# Seminar: a minibinder against a MerR-type HTH domain

The target was an HTH merR-type domain-containing protein from Enterococcus. Everything that follows, from the structures to the binding outcomes, was computed by a model, and nothing was measured.

Target sequence: MKIGEISKRTNIPISTIRFYDSQQLIPPAYMRRLENHQRDFTEDAIPFLIKIHNVIKAGVLIEELKSLVNPDPTPEVIQQQVRLIKQNIELITEKQANLQEAKSFLSSLLNERD

Starting binder, the first baseline: QSLTPAEFAEKYAIAATKFIAYVKRNGVYRDSALVSFLEQYGDELGLDDDNDNDDNDEILIGLQALLKSLQ

The two are predicted to dock like this:
């Protein structure tokens, strides 16, 4: 499918999908360049783009994400990957707790108006 | 070939100026800032058109390099 269609299917802006490709985040299994240089995406690209988009918006660095998708890591690289995953899960968990506190505060304000 | 941040700011002055202002205003110097910038200004800058050409890729590569230079 072309970039306009996958943008609509994922609800990700065209410029953002182009940005992810420019950073070499989209493996050949999900996207190829046609003879006219247009991008052609597979159906499997849809759930893939949604996952990386959510992870990047949550604060994971592009360089970290590239390291995590390495298809044949050495034991040393695996050890670094595990550290990166744990660090990012911890940071995301902290953000979730802060959002829950904000939600709880707003709920108490609403209850005061009941 | 990739443009240096100075070459990018000269060639794409409008996009560079808006992006620098956006990053400084929000105080976020991470890749998520570029994603949110594209969400807000991508259409205005002509980056969200359905014309799949390489000129838009140069702007996006340049914005990422500019972001790294601000860190």
């Amino acid at each position: 499918m072309k970039i306009g269609e996958i943008s609509k299917r994922t609800n990700i802006p065209i410029s953002t999908i182009r940005f992810y490709d420019s950073q070499q985040l989209i493996p050949p299994a999900y996207m190829r360049r046609l003879e006219n240089h247009q991008r052609d995406f597979t159906e499997d690209a849809i759930p893939f783009l949604i996952k990386i988009h959510n992870v990047i918006k949550a604060g994971v660095l592009i360089e970290e994400l590239k390291s995590l998708v390495n298809p044949d890591p050495t034991p040393e690289v695996i050890q670094q990957q595990v550290r990166l995953i744990k660090q990012n899960i911890e940071l995301i968990t902290e953000k979730q707790a802060n959002l829950q506190e904000a939600k709880s505060f707003l709920s108490s304000l609403l209850n005061e108006r009941d | 070939q990739s443009l240096t941040p100075a070459e990018f700011a000269e060639k794409y002055a409008i996009a560079a100026t808006k992006f620098i202002a956006y990053v400084k205003r929000n105080g976020v110097y991470r890749d998520s800032a570029l994603v949110s910038f594209l969400e807000q200004y991508g259409d205005e800058l002509g980056l969200d058109d359905d014309n799949d050409n390489d000129d838009n890729d140069e702007i996006l590569i340049g914005l990422q390099a500019l972001l790294k230079s601000l860190q």

## 1. V35S/L60R

The first mutant carried one change in the binder's helix 3, V35S, and one in its helix 4, L60R. Predicted affinity was much lower, so the baseline stayed. In the baseline, V35 packed against the target's F19 and Y20, while L60 packed against the target's R18 and F19. The mutant could not be placed with confidence, so it had no new contacts to read. A likely reason is polarity: both changes put polar or charged groups where greasy side chains had met an aromatic surface. The pair was not separated.

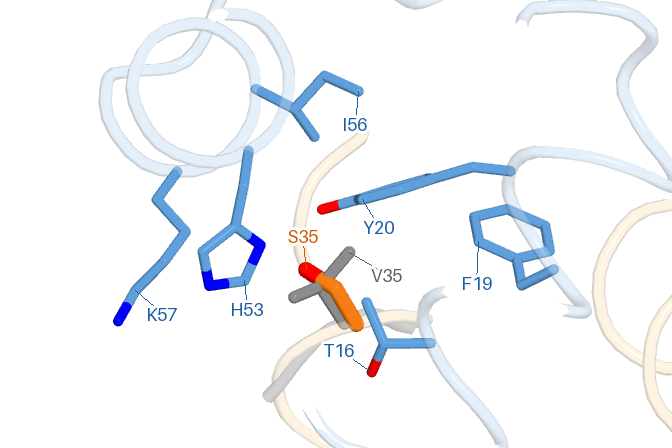
Binder change V35S laid onto the earlier design's pose, with the old side chain gray, the new one orange, and target residues including F19 and Y20 blue. In every panel, a dashed line is a polar contact in that particular model; the discussion ignores those that don't recur across predictions.

## 2. R30M

R30 sat in the loop just before the binder's helix 3, and here it became methionine. This single change left predicted affinity much lower, and R30 was kept. The arginine had packed against the target's L61. Methionine can also pack on a leucine, so that contact alone does not explain the drop. The loss of a positive charge may have mattered, but the model gave no trustworthy pose to check this against.

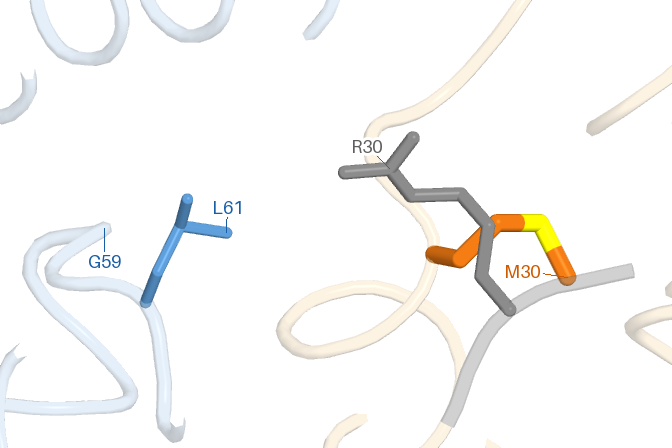
Binder change R30M beside target residues G59 and L61.

## 3. L47V/N56S

Next came L47V, in the loop between the binder's helices 3 and 4, together with N56S in helix 4. The mutant's predicted affinity was much lower, and neither change was carried forward. On contacts alone this is puzzling. V47 kept the backbone hydrogen bond to the target's R18 and also packed on the target's S15. S56 gained a hydrogen bond to R18, which N56 had only brushed. Nothing visible at the interface accounts for the result, and the pair cannot be untangled.

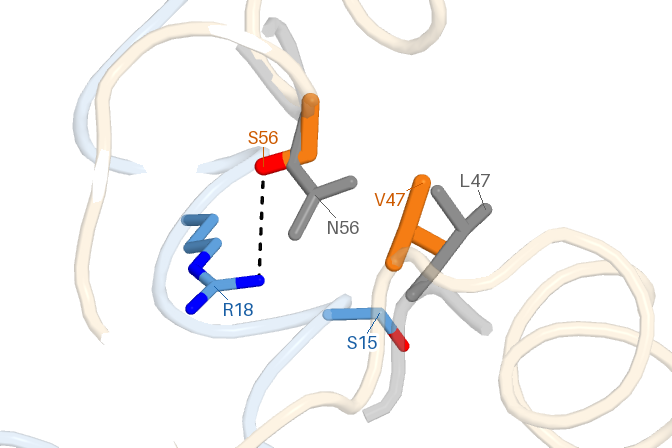
Binder changes L47V and N56S near target residues S15 and R18.

## 4. L34F

L34, on the binder's helix 3, packed against the target's F19, and the change made it phenylalanine. Predicted affinity fell by a large margin, so leucine remained in the baseline. F34 still packed on F19, so the direct contact survived. Around it, the binder's Q64 gained a hydrogen bond to the target's S22, while the binder's L60 lost its packing on F19. Perhaps the bulkier ring crowded its neighbors on that shared aromatic residue.

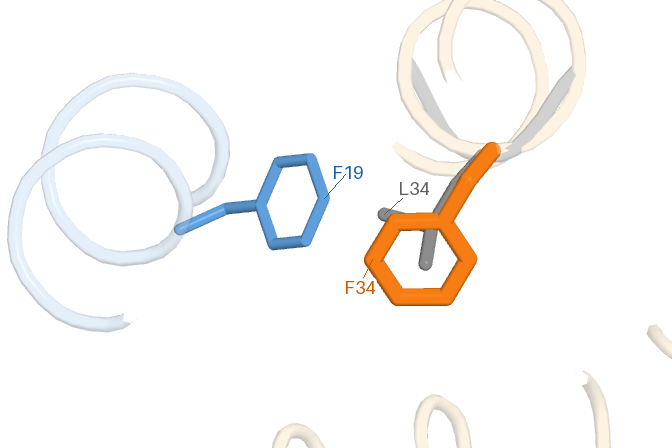
Binder change L34F against target residue F19.

## 5. L47Y/D48W

This mutant placed two aromatics side by side in the binder's loop, L47Y and D48W. It was another large drop in predicted affinity, and the baseline did not move. D48's side chain had hydrogen-bonded to the target's backbone at I14 and S15, and to S15's own side chain. W48 packed on S15 and R18 instead, and Y47 lost the backbone hydrogen bond to R18. Nearby, the binder's D50 and N51 lost their hydrogen bonds to the target's G4 and R18. Swapping a small, charged side chain for a bulky aromatic probably cost the loop its polar fit, though the two changes came together.

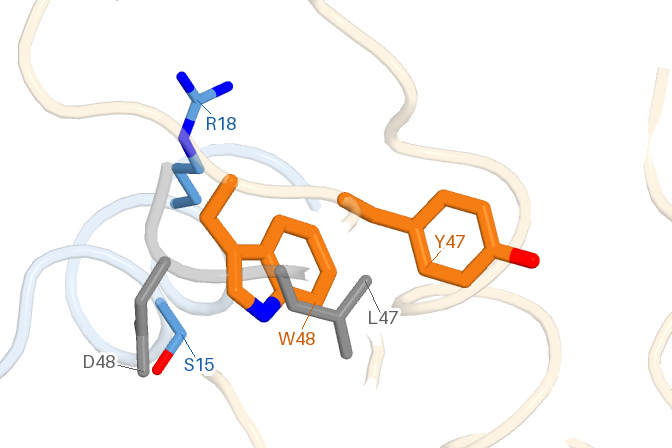
Binder changes L47Y and D48W near target residues S15 and R18, with the old binder laid onto the new pose.

## 6. Q64Y

Q64, on the binder's helix 4, became tyrosine. Predicted affinity was higher, and Q64Y went into the baseline. The glutamine had packed on the target's F19 and Q23. The tyrosine kept both and also reached the target's I62. The binder's V35 and L38 lost their packing on F19, so there was a price. The gain plausibly came from a larger, aromatic side chain covering more of a largely nonpolar patch.

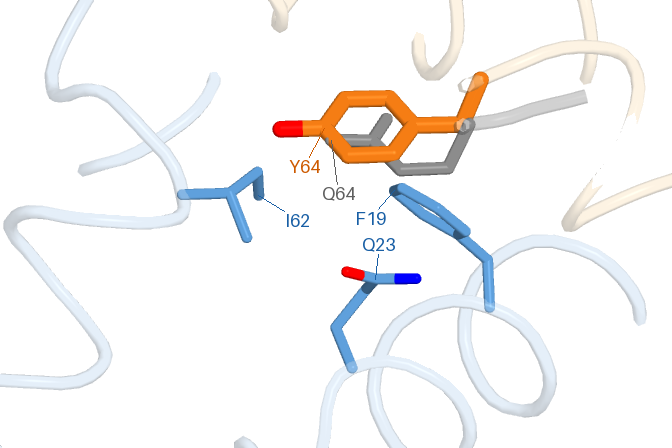
Binder change Q64Y with target residues F19, Q23 and I62.

## 7. S32M/D52E

On the new baseline, S32M in the binder's helix 3 was paired with D52E in its loop. The mutant had lower predicted affinity, and both changes were dropped. S32 had only grazed the target's I56 and K57, whereas M32 packed on K57. E52 kept D52's salt bridges with the target's R18 and R39, but lost its packing on I3 and its hydrogen bond to R39's backbone. The binder's R30 also lost a hydrogen bond to G59's backbone. Fewer polar contacts may explain the decline, but not which change was responsible.

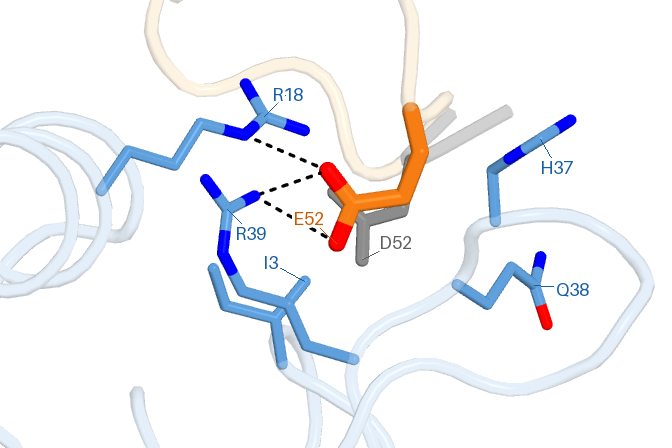
Binder change D52E near target residues R18, Q38 and R39.

## 8. D50L/L60A

D50L, in the binder's loop, came with L60A on its helix 4. Predicted affinity was lower for this pair, and the baseline held. D50 had hydrogen-bonded to the backbone of the target's G4 and packed on I14; L50 kept only the packing. L60 had packed on the target's S15, R18 and F19, and the much smaller A60 reached only F19. Lost side-chain bulk at 60 is a reasonable suspect, but the leucine at 50 cannot be cleared.

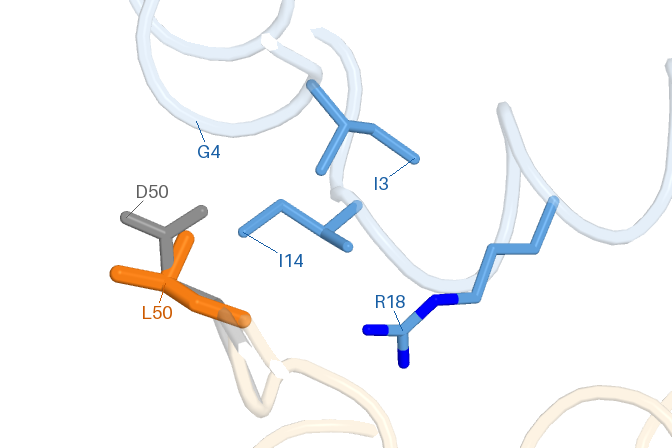
Binder change D50L near target residues G4 and I14.

## 9. D50E

Here D50 was changed alone, to glutamate. Predicted affinity was essentially unchanged, and D50 stayed. E50 gave up the hydrogen bond to the target's G4 backbone, but packed on both G4 and I14. Elsewhere, the binder's E39 lost its salt bridge with the target's K57. Glutamate has the same charge as aspartate and is only slightly longer, which may be why the model saw little difference.

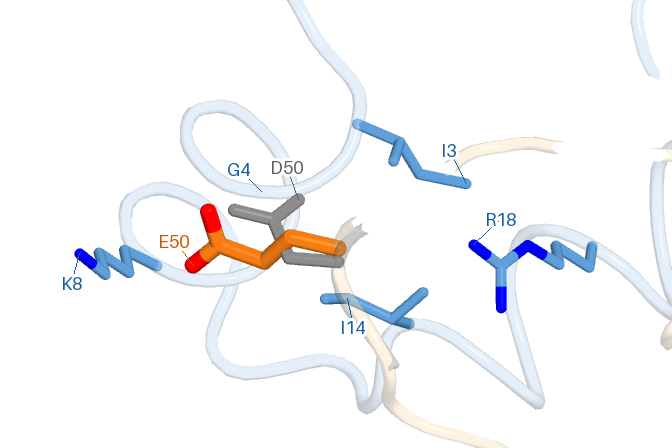
Binder change D50E near target residues G4 and I14.

## 10. D48I/I61K

D48 came up again, now as isoleucine, alongside I61K on the binder's helix 4. The result was much lower predicted affinity, and neither change was kept. I48 packed on the target's I14 but made none of D48's hydrogen bonds to I14 and S15. K61 still packed on the target's S22, as I61 had. The binder's D52 also lost several contacts, including the hydrogen bond to R39's backbone. An oily side chain that cannot hydrogen-bond looks like a poor stand-in for D48, with the caveat that I61K came along.

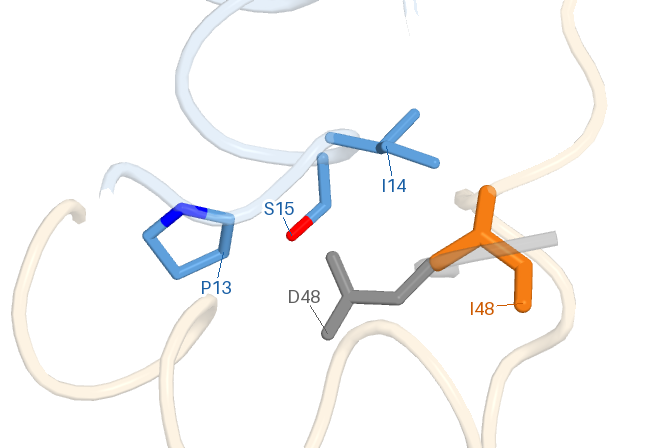
Binder change D48I near target residues P13, I14 and S15.

## 11. Y64E

This mutant replaced the baseline's Y64 with glutamate. Predicted affinity was lower, and the tyrosine stayed. E64 still packed on the target's F19, but contact with Q23 and I62 disappeared. The binder's L38 regained packing on F19, which did not make up for it. A charged side chain with no ring is likely a weaker match for this nonpolar patch, in line with the earlier gain from tyrosine.

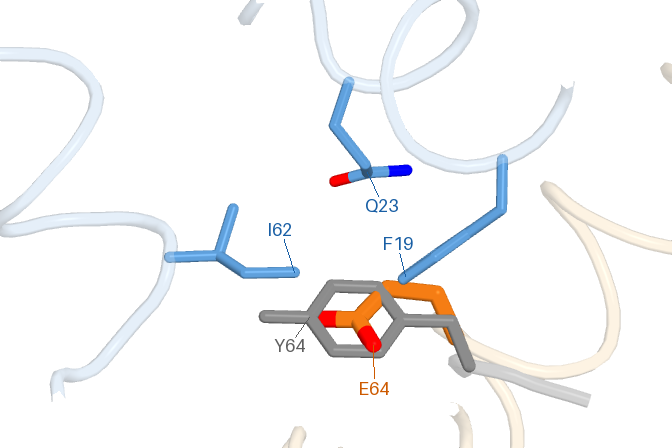
Binder change Y64E with target residues F19, Q23 and I62.

## 12. N53D

N53, in the binder's loop, became aspartate. The model gave about the same predicted affinity, so the baseline was left alone. N53 had made no lasting contact with the target, and D53 only brushed R18. The binder's D52 added some packing on the target's R39. A new negative charge near an arginine might sound helpful, but contact this light probably adds little.

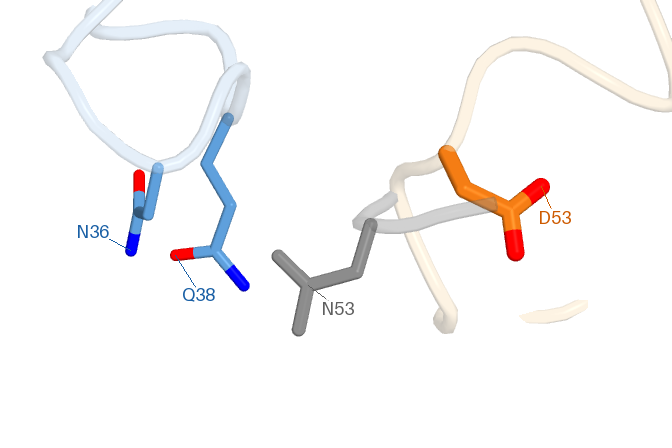
Binder change N53D near target residues N36 and Q38.

## 13. D52N

D52 had one of the busiest sets of contacts in the binder, and this change made it asparagine. Even so, predicted affinity hardly moved, and D52 was kept. The change removed the negative charge, and with it the salt bridges with the target's R18 and R39; N52 touched its surroundings only lightly. The binder's D50, D57 and L60 each lost a contact as well. From the contacts one would expect a penalty, and they do not explain why none appeared.

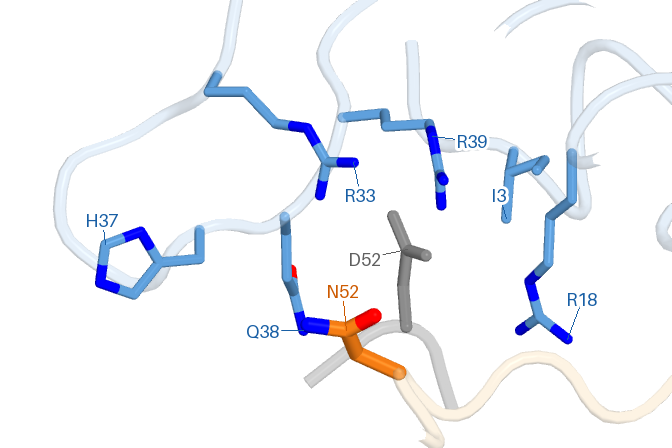
Binder change D52N near target residues R18, Q38 and R39.

## 14. S32L/D52T

Both positions had been seen before: S32 became leucine and D52 became threonine. Predicted affinity was much lower, and the baseline stayed. L32 packed on the target's K57, while T52 merely brushed R18 and formed no salt bridge. The binder's R30 again lost its hydrogen bond to G59's backbone. Missing charge at 52 is a tempting explanation, but D52N lost it too without a drop, so it cannot be the whole story.

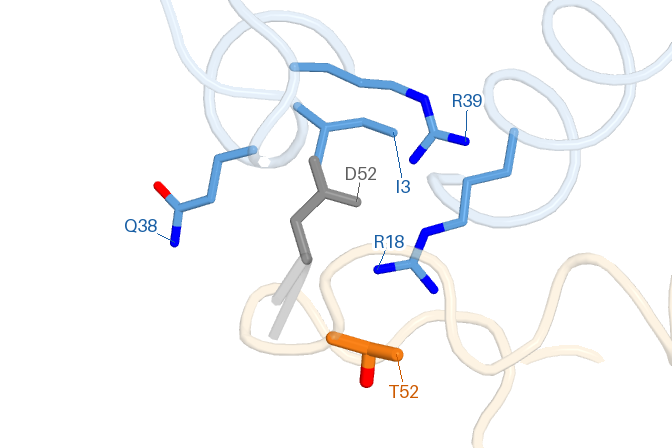
Binder change D52T near target residues R18, Q38 and R39.

## 15. D31M/D48F

D31M, at the start of the binder's helix 3, joined D48F in the loop. Predicted affinity was again much lower, and both aspartates remained. D31 had hydrogen-bonded to the backbone of the target's I62 and packed on L61 and I62. D48 had held its hydrogen bonds to I14 and S15. The model had no reliable placement for this mutant. Replacing two charged side chains with nonpolar ones probably removed those polar anchors, in shares that cannot be assigned.

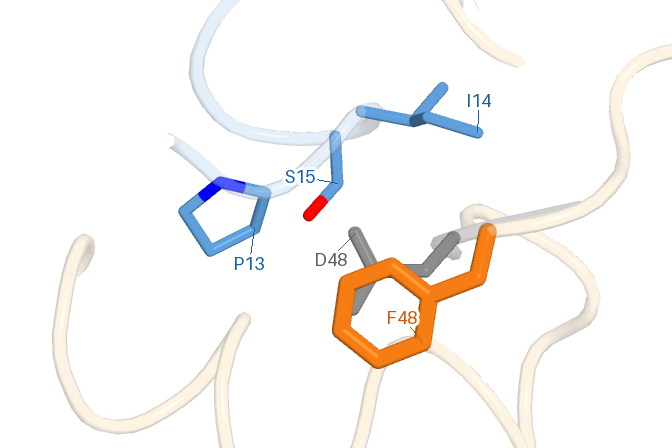
Binder change D48F near target residues P13, I14 and S15.

## 16. D50P/D52E

Two loop positions changed together, D50P and D52E. This time predicted affinity was higher, and both changes joined Q64Y in the baseline. P50 lost the side-chain hydrogen bond to the target's G4 backbone, kept its packing on I14, and made a backbone hydrogen bond to R18. E52 kept the salt bridges with R18 and R39 but lost D52's other contacts. The preserved negative charge fits those arginines, yet the contacts do not clearly explain the gain, and neither change can claim it alone.

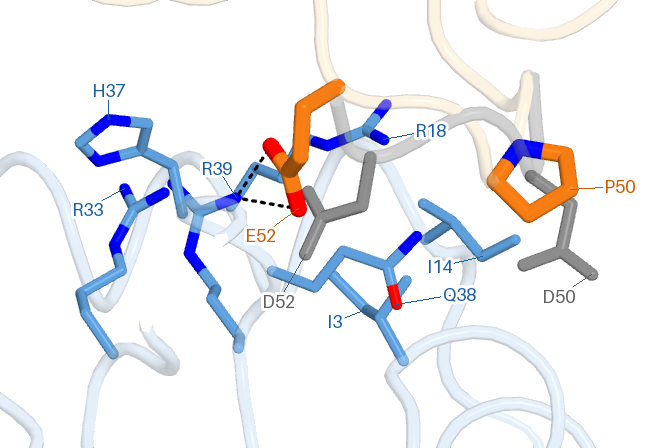
Binder changes D50P and D52E near target residues I14, R18 and R39.

## 17. N51D

N51, next to the new proline, became aspartate. Predicted affinity was about the same, and N51 was retained. The hydrogen bond to the target's R18 came from the binder's backbone, so it survived the change of side chain. The binder's E39 lost its packing on the target's P13 and its salt bridge with K57, with no visible cost in the prediction.

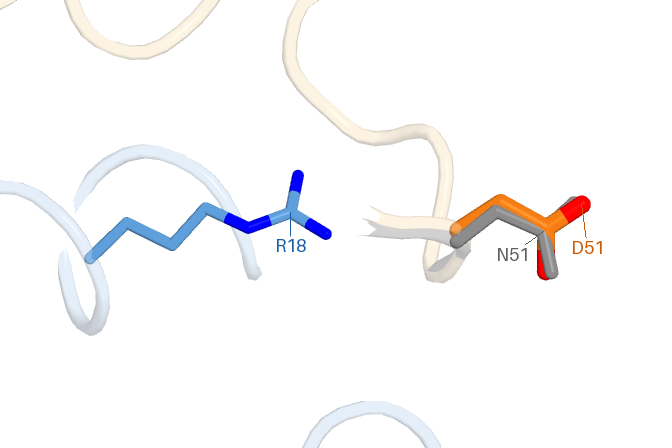
Binder change N51D near target residue R18.

## 18. D43E/A65E

The last mutant combined D43E, on the binder's helix 3, with A65E on its helix 4. Predicted affinity stayed level, and neither change was adopted. Neither position touched the target before or after, which fits the flat result. E39 again lost its contacts with the target's P13 and K57.

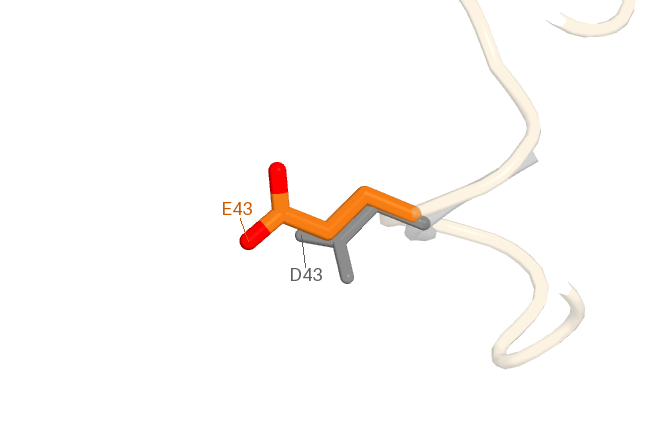
Binder change D43E, with no target residue close enough to be drawn.

## The final design

The best design overall was the starting binder with Q64Y/D50P/D52E, predicted to bind more strongly than the start.

Final sequence: QSLTPAEFAEKYAIAATKFIAYVKRNGVYRDSALVSFLEQYGDELGLDDPNENDDNDEILIGLYALLKSLQ

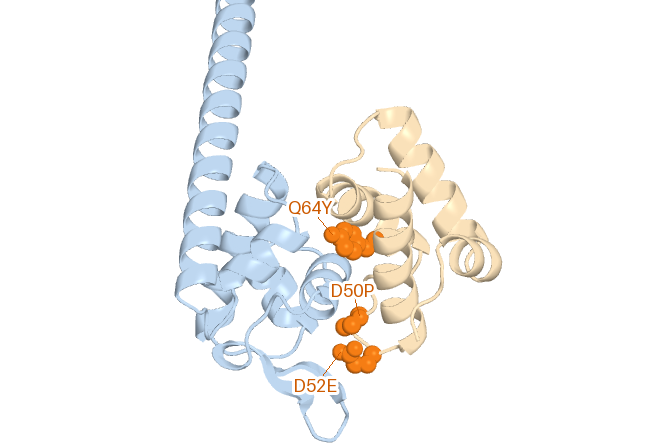
The whole final complex, with the target pale blue, the binder pale orange, and the side chains that differ from the start shown as orange spheres.

## What this target wants from a binder

The predictions favor a nonpolar face on the binder's helices 3 and 4, set against the target's F19 and Y20. L34 should stay leucine, since even phenylalanine was costly there. V35 and L60 are probably best left nonpolar, though they were only tested alongside other changes. Position 64 has the clearest lesson: a large aromatic reaching F19, Q23 and I62 beat both glutamine and glutamate.

In the loop, D48 looks like an anchor for I14 and S15. Tryptophan, isoleucine and phenylalanine all went with large predicted losses, always with a partner change, so bulky nonpolar groups are best avoided there. L47 deserves similar caution, as does D31 beside I62. R30 is worth keeping: it lies near the target's like-charged K95, yet replacing it with methionine was strongly disfavored.

Other positions were more forgiving. Position 50 took glutamate without change and proline within a winning pair. Position 52 faces the target's R18 and R39, which suits a negative charge, but asparagine did equally well in the prediction, so that charge is not a firm requirement. The salt bridge from E39 to K57 came and went at no predicted cost. Larger nonpolar side chains at 32 appeared only in weaker pairs, which is a reason for care rather than a verdict.

The broader lesson is that counting contacts was not enough. Some mutants kept theirs and dropped sharply in predicted affinity, while others lost several and held level.